Redesigning a minibinder against an Activator of Hsp90 ATPase homologue 1/2-like protein

Picture a phenylalanine on the surface of a helix, its oily ring flanked by acidic side chains. That was the landmark of our site on the target, an Activator of Hsp90 ATPase homologue 1/2-like C-terminal domain-containing protein. Every structure and binding outcome I describe was computed, and none was measured in an assay.

The target sequence, possibly a single domain of the protein, was: MSTERAEPVWGFARSLVIKAAIAEVWEHLADPARLSRWWCPPPTVQIDFEPRAGSHYEERYNDDSYDYVLTGEITAVDELRHLVIRRRTNGRFGPTDRIEIVLEPHGRDTKVSITHTFADIPVDRRGEARDFFSDGWDFSLELLRRNVLKSR

The 91-residue starting binder was: MSEAERIFREVRAIWRRAREAAGKIGVEEMPEEIIQLLKGIYFPALLILGLILDDDPSLSPEERREVRREAIRAAEEKERRVEEKVEELMR

The predicted pose of the binder on its target:
Amino acid sequence: MSTERAEPVWGFARSLVIKAAIAEVWEHLADPARLSRWWCPPPTVQIDFEPRAGSHYEERYNDDSYDYVLTGEITAVDELRHLVIRRRTNGRFGPTDRIEIVLEPHGRDTKVSITHTFADIPVDRRGEARDFFSDGWDFSLELLRRNVLKSR
Amino acid sequence: MSEAERIFREVRAIWRRAREAAGKIGVEEMPEEIIQLLKGIYFPALLILGLILDDDPSLSPEERREVRREAIRAAEEKERRVEEKVEELMR
Repeated sequence: MSTERAEPVWGFARSLVIKAAIAEVWEHLADPARLSRWWCPPPTVQIDFEPRAGSHYEERYNDDSYDYVLTGEITAVDELRHLVIRRRTNGRFGPTDRIEIVLEPHGRDTKVSITHTFADIPVDRRGEARDFFSDGWDFSLELLRRNVLKSR
Repeated sequence: MSEAERIFREVRAIWRRAREAAGKIGVEEMPEEIIQLLKGIYFPALLILGLILDDDPSLSPEERREVRREAIRAAEEKERRVEEKVEELMR
């Protein structure tokens, strides 16, 4: 008997348009080193994965005060279109979360959408998660745009 | 309201003030140092409250309070550094 965990039950999305071709934006998603330069909130996060479904995902941050490792899996990759990361968060906002990044044409430009969903997040913590991560993702997307445009 | 909620709200307020102060420059012209400070404001609270406090039953109430206080202090220090750097650039 195969039972899949419930579908994403709660989450939210953020998006923006970048005046660049999809291939230019994709380089900053599929390359962990480039992804890490706009990924929030840690200032110097090291990210490791292969851009392939089933690949192990790891993000880590270390400084004098903190030693942080967060692991997961790349669950979907559609080149130039789609990257999905599932992370084992095991904390206040539930045991796992899912970050789905979609690239869509917007004329000659690219619309980037990030959907962040949480497995089994307690209802009374959803407002916190939305407030906390929305500010982070809004800034992250601005950094992505900045980095894409500067690397041209 | 839980202590965790209070701390998340405090850190969010700190971040918004720092982001507003840095917004005078615009993200496209923003120096990397300011970007790194801003990215770091949320991290102590997210890491400590979401990963450590909820998942580490070995921490005493006093230890949890100290960790919480340090997270706020670290966020406030980063905000102060952002404001200082912005002021230097606007001279």

That ring was target Phe139, which shared its helix with Glu128, Phe132, Asp135 and Glu142. The binder's first two helices lay against this stretch, and the second also reached target Pro42, Pro43, Tyr61, Tyr66 and Tyr68. A script chose the substitutions, all in the binder. Each variant was built on, and compared with, the best design so far, which I call the template.

1. Y42F removed the hydroxyl from a second-helix tyrosine that leaned on target Phe132 and hydrogen-bonded to Asp135. The prediction was that it helped binding. Phe42 lost the hydrogen bond but kept both neighbors and added target Pro41 and Gly136, so this niche probably suited a wholly nonpolar ring. This variant became the template.

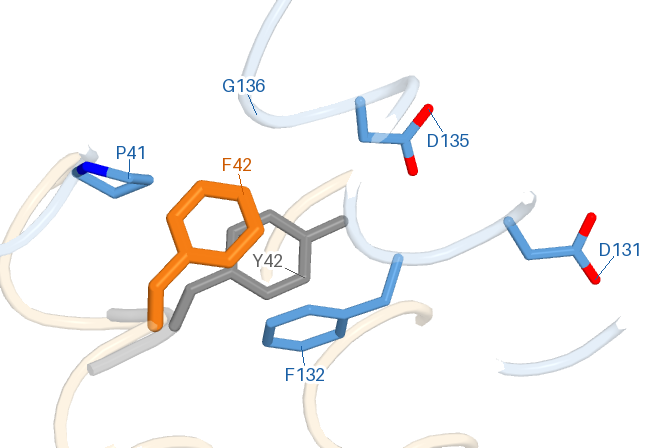
Y42F is shown with the old side chain in gray, the new one in orange, and target Pro41, Phe132, Asp135 and Gly136 in blue. In every panel, a dashed line is a polar contact in that particular model; some don't hold up in repeat predictions, and the text doesn't count them.

2. L38G/L46Y replaced two second-helix leucines, the first resting on target Phe139 and the second on target Pro42 and Phe132. For predicted binding, the pair was very harmful. Gly38 held no lasting contact, while Tyr46 met target Phe132 and Phe133. Glycine may have left a cavity and loosened the helix, or tyrosine may have crowded the interface. Both leucines stayed.

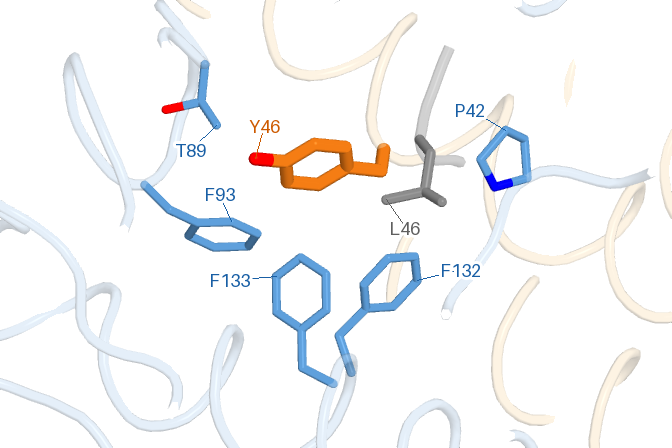
L46Y is shown among target Pro42, Phe93, Phe132 and Phe133.

3. G40A/F43Y altered the same helix, where Gly40 grazed target Pro43 and Phe43 lay against target Pro42, Tyr61 and Tyr66. With these substitutions, the modelled binder appeared to bind about as tightly. Ala40 brushed target Tyr61, and Tyr43 traded target Tyr66 for Tyr68, perhaps an even exchange of aromatic partners. The template stood.

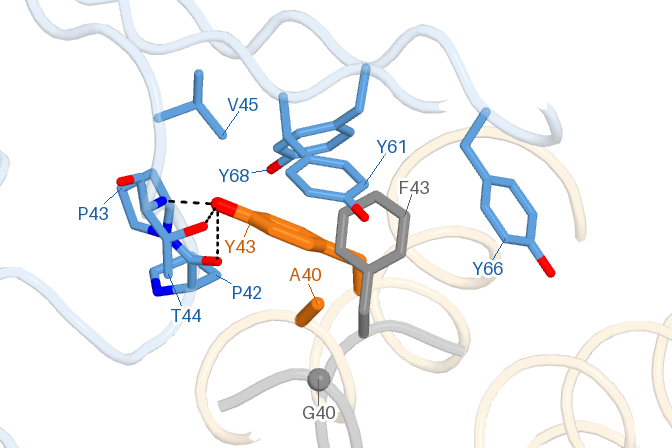
G40A/F43Y is shown beside target Pro42, Pro43, Tyr61, Tyr66 and Tyr68.

4. W15F shrank a first-helix ring that covered target Asp135 and Phe139. The binder bearing it was predicted to engage the target about as tightly as the template did. Phe15 reached both partners, suggesting that a single ring was enough here. The template kept its tryptophan.

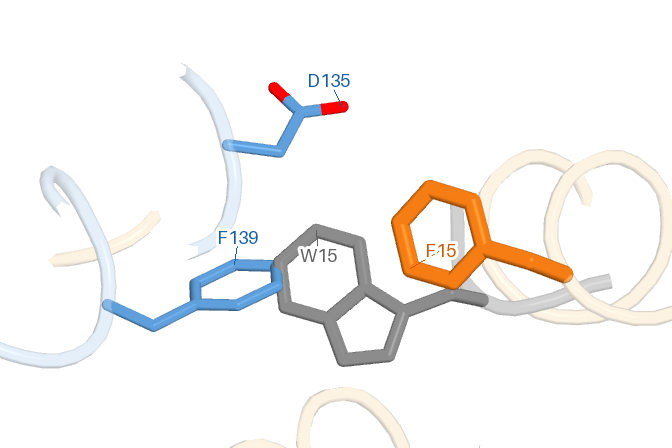
W15F is shown with target Asp135 and Phe139.

5. V27I enlarged a valine in the loop after the first helix, where it touched target Glu142 and Arg146. In the calculation, this seemed not to matter for binding. Ile27 contacted target Phe139, Glu142 and Leu143, and its backbone hydrogen-bonded to Arg146. The contacts did not explain why this brought no gain, and valine stayed.

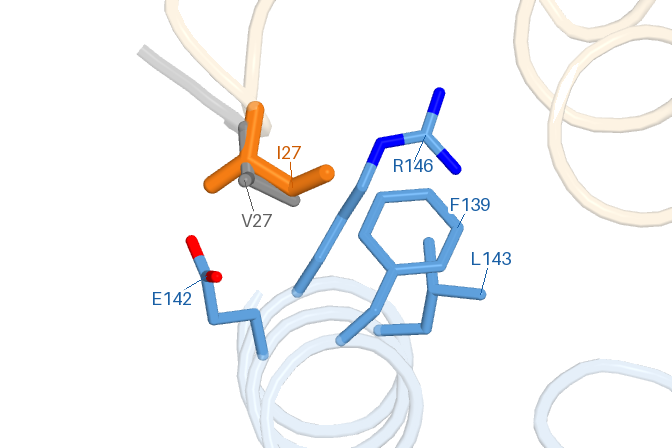
V27I is shown near target Phe139, Glu142, Leu143 and Arg146.

6. V67I lengthened a third-helix residue that had no regular partner on the target. For computed binding, it was inconsequential. Ile67 also stayed clear of the target, which probably left the extra carbon little to do. It was not carried forward.

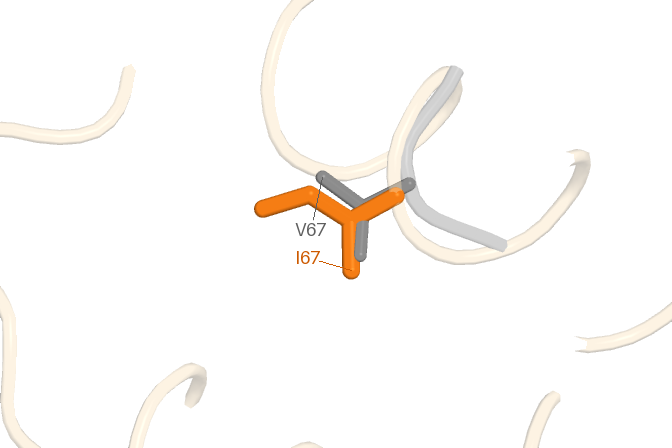
V67I is shown, with no target residue near enough to draw.

7. I52L moved the branch point of a second-helix side chain that skimmed target Tyr66. With it, the binder was expected to hold the target about as tightly as before. Leu52 just reached target Asn90, so one marginal contact had apparently replaced another. The template was unchanged.

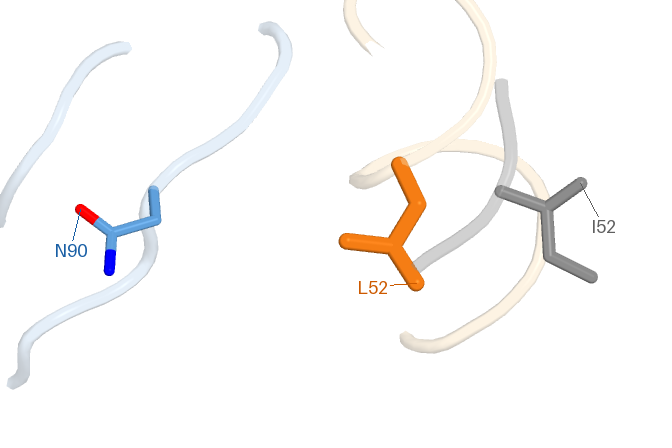
I52L is shown near target Asn90, with the old binder overlaid on the new pose.

8. R19Q neutralized a first-helix arginine that lay across target Phe139 and formed a salt bridge with Glu142. The resulting binder was predicted to engage the target less tightly than the template did. Gln19 only brushed that ring and lost the bridge, while binder Ile35 also left target Phe139. Arginine probably supplied both reach and complementary charge, and it was retained.

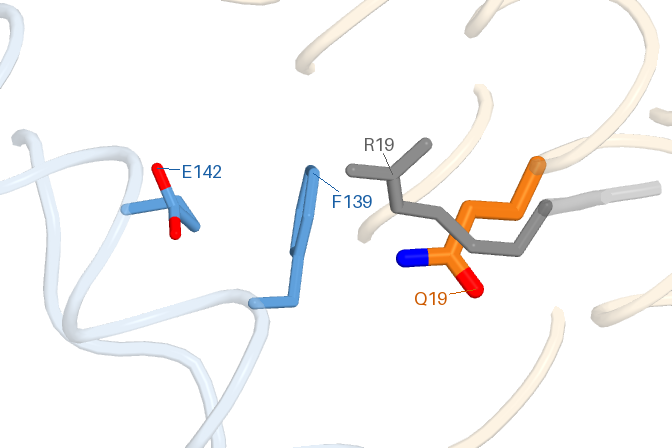
R19Q is shown with target Phe139 and Glu142.

9. M30F replaced a loop methionine whose side chain met target Phe139 and whose backbone hydrogen-bonded to target Arg146. The computed verdict was that binding hardly changed. Phe30 preserved both interactions, although binder Ile35 slipped off target Phe139. Either large hydrophobic residue seemed to serve, and a backbone bond needs no particular side chain. Methionine stayed.

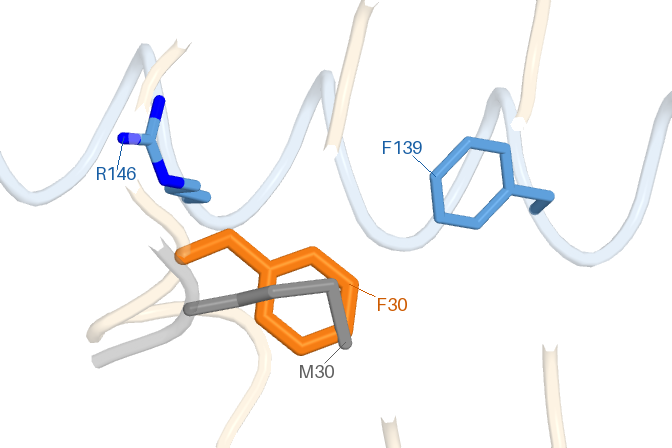
M30F is shown beside target Phe139 and Arg146.

10. I72L/E83L put leucines at two third-helix positions, neither in sustained contact with the target. For predicted binding, the pair was beneficial. The leucines also stayed out of the interface, but the binder shifted. Its Glu5 escaped the like charge of target Glu128 and paired with target Arg125, while its Arg9 bridged to target Glu128. The effect was presumably indirect, perhaps through helix packing, and neither leucine could be credited alone. Both entered the template.

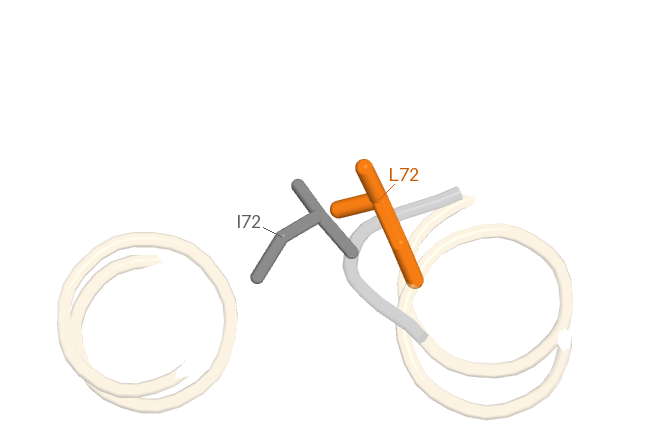
I72L is shown, with no target residue within drawing range.

11. E5K/R16L changed two first-helix residues that formed salt bridges, Glu5 with target Arg125 and Arg16 with target Asp135. With these substitutions, the modelled binder appeared to bind less tightly. The pose moved, Lys5 settled against target Glu128, and Leu16 scarcely reached target Asp135. Both bridges vanished, as did the one from binder Arg9, which probably outweighed the contacts gained elsewhere. The variant was set aside.

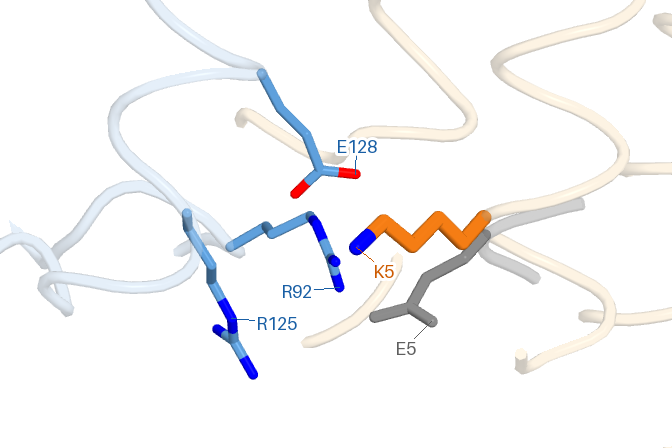
E5K is shown among target Arg92, Arg125 and Glu128.

12. W15K/G40L replaced the tryptophan lying over target Asp135 and Phe139 and the glycine grazing target Pro43. The binder bearing them was predicted to engage the target far less tightly than the template did. In a shifted pose, both new side chains made only glancing contacts, and binder Glu5, Arg9 and Arg16 lost their salt bridges. Since phenylalanine had been tolerated at position 15, losing the ring was a plausible cause, though bulk at 40 could have contributed. Neither substitution was kept.

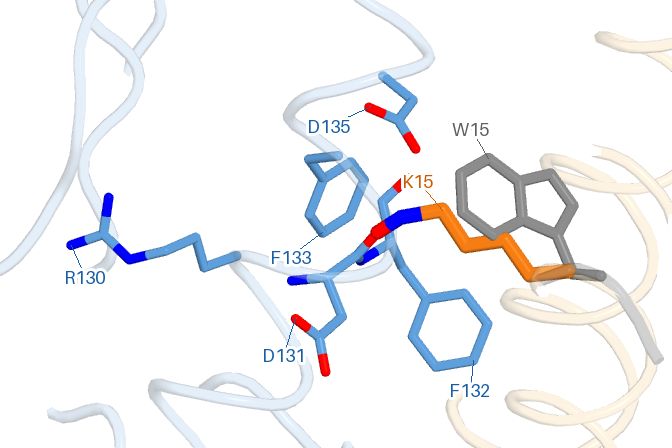
W15K is shown near target Asp131, Phe132 and Asp135, with the old binder overlaid on the new pose.

13. P44N/L47M exchanged two second-helix residues that both rested on target Tyr66. According to the prediction, this helped binding. Asn44 touched that tyrosine only lightly, whereas Met47 spread across target Tyr66, Tyr68 and Phe93. Binder Gln36 gained a hydrogen bond to target Thr44, and binder Lys39 gained one to the backbone of target Trp39. Flexible methionine may have fitted the aromatic cluster, and removing proline may have relaxed the helix, but their shares could not be separated. Both joined the template.

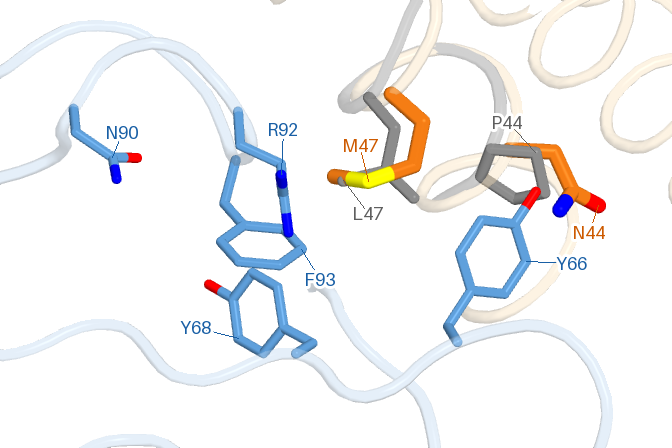
P44N/L47M is shown with target Tyr66, Tyr68 and Phe93.

14. E5D/V27K shortened the glutamate paired with target Arg125 and put a charge in place of the valine beside target Glu142, Leu143 and Arg146. For computed binding, the combination made little difference. Asp5 kept the salt bridge, while Lys27 paired with target Glu142 and hydrogen-bonded through its backbone to target Arg146. These polar interactions may have offset the lost packing. The template stood.

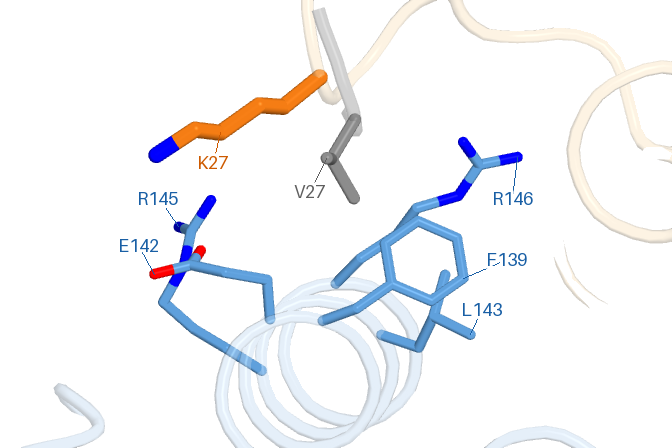
V27K is shown near target Glu142, Leu143 and Arg146.

15. R9K/R16E replaced two first-helix arginines, salt-bridged to target Glu128 and Asp135 respectively. With this pair, the binder was expected to bind far less tightly. Lys9 found no stable partner, Glu16 brought a negative charge close to target Asp135, and binder Glu5 lost its bridge too. Repulsion on top of lost attraction was a likely cause, although position 16 was never changed alone. Both arginines stayed.

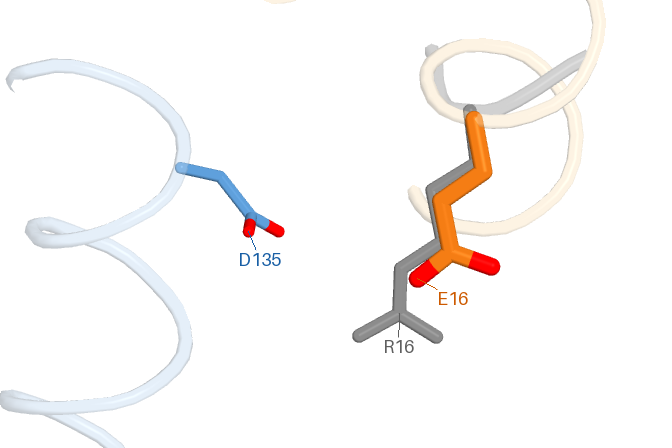
R16E is shown beside target Asp135.

16. L59Q/V67L altered a loop leucine that brushed target Arg92 and a third-helix valine that by then grazed target Tyr66. The binder carrying them was predicted to engage the target about as tightly as the template did. Gln59 kept its faint contact and Leu67 had no lasting one, so both were probably too peripheral to matter. Neither was adopted.

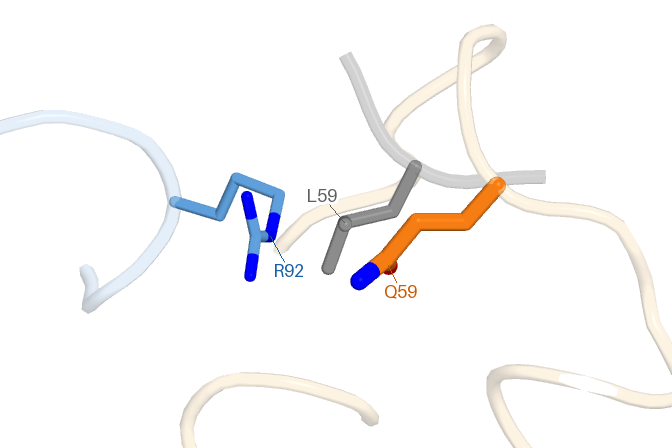
L59Q is shown with target Arg92.

17. K39P/G40K changed two neighbors in the second helix. Lys39 had hydrogen-bonded to the backbone of target Arg37 and Trp39 while lying against target Cys40 and Pro43, and Gly40 had skimmed that same proline. In the calculation, the pair seemed to hurt binding badly. The binder moved, Pro39 met target Pro41, Pro42 and Phe139, and Lys40 just reached target Tyr61. Proline could not donate lysine's hydrogen bonds and may have distorted the helix, while a long side chain at 40 was again a suspect. The variant was dropped.

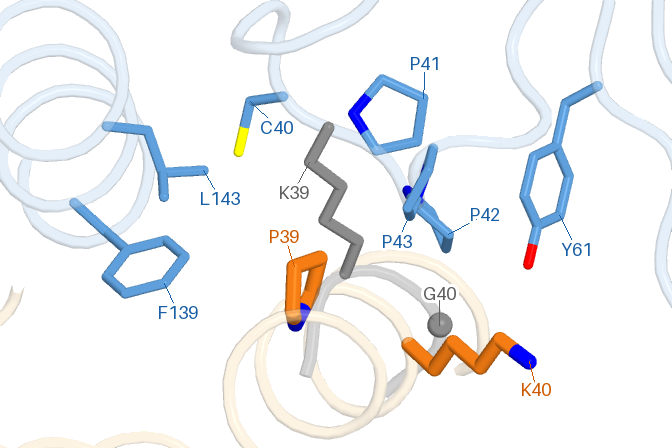
K39P/G40K is shown among target Cys40, Pro41, Pro42, Pro43, Tyr61 and Phe139.

18. Q36Y/A45P replaced a second-helix glutamine, which touched target Pro43 and hydrogen-bonded to Thr44, and an alanine tucked against target Phe132. For predicted binding, the pair was harmful. The pose shifted, Tyr36 lay against target Pro41, Pro42 and Leu143 without those hydrogen bonds, and Pro45 had no consistent partner. The lost bonds, a proline-induced kink, or both could have been responsible. The template was kept.

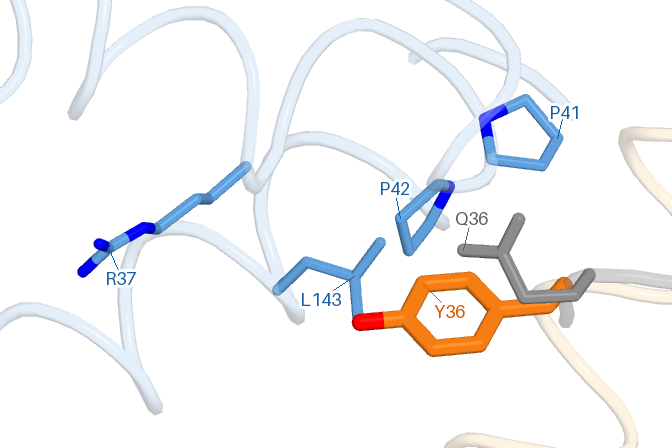
Q36Y is shown near target Pro41, Pro42 and Leu143, with the old binder overlaid on the new pose.

The best design overall was therefore variant 13, which carried Y42F/P44N/L47M/I72L/E83L. It was predicted to bind far better than the starting design, and its interface was modelled with confidence.

Its sequence was: MSEAERIFREVRAIWRRAREAAGKIGVEEMPEEIIQLLKGIFFNALMILGLILDDDPSLSPEERREVRREALRAAEEKERRVLEKVEELMR

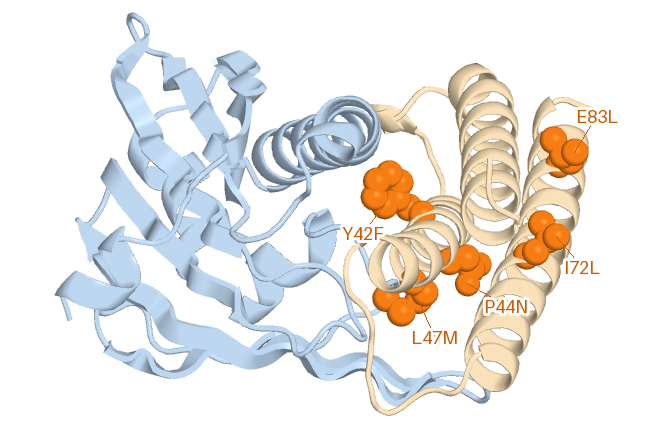
The whole final complex is shown with the target in pale blue, the binder in pale orange, and side chains that differ from the start as orange spheres.

So what did this target want? The predictions favored a hydrophobic center over target Phe132 and Phe139. On the binder, that meant phenylalanine rather than tyrosine at 42, an aromatic ring at 15, and leucines retained at 38 and 46. The target's tyrosines accommodated an aromatic residue at binder position 43 and methionine at 47, which arrived together with asparagine at 44. Away from the interface, leucines at binder positions 72 and 83 were favored as a pair.

Around that center, the predictions favored matched charges: an acid at binder position 5 for target Arg125, and arginines at 9, 16 and 19 for target Glu128, Asp135 and Glu142. They also favored keeping binder Gln36 and Lys39 to hydrogen-bond in and around the target's proline-rich loop. Binder positions 27, 30, 52, 59 and 67 tolerated what was tried.

What the predictions disfavored was neutralizing or reversing those charges, putting lysine at 15 or glycine at 38, adding large side chains at 40, and placing proline at 39 or 45. Of those warnings, only the loss of binder Arg19 rested on a substitution made alone.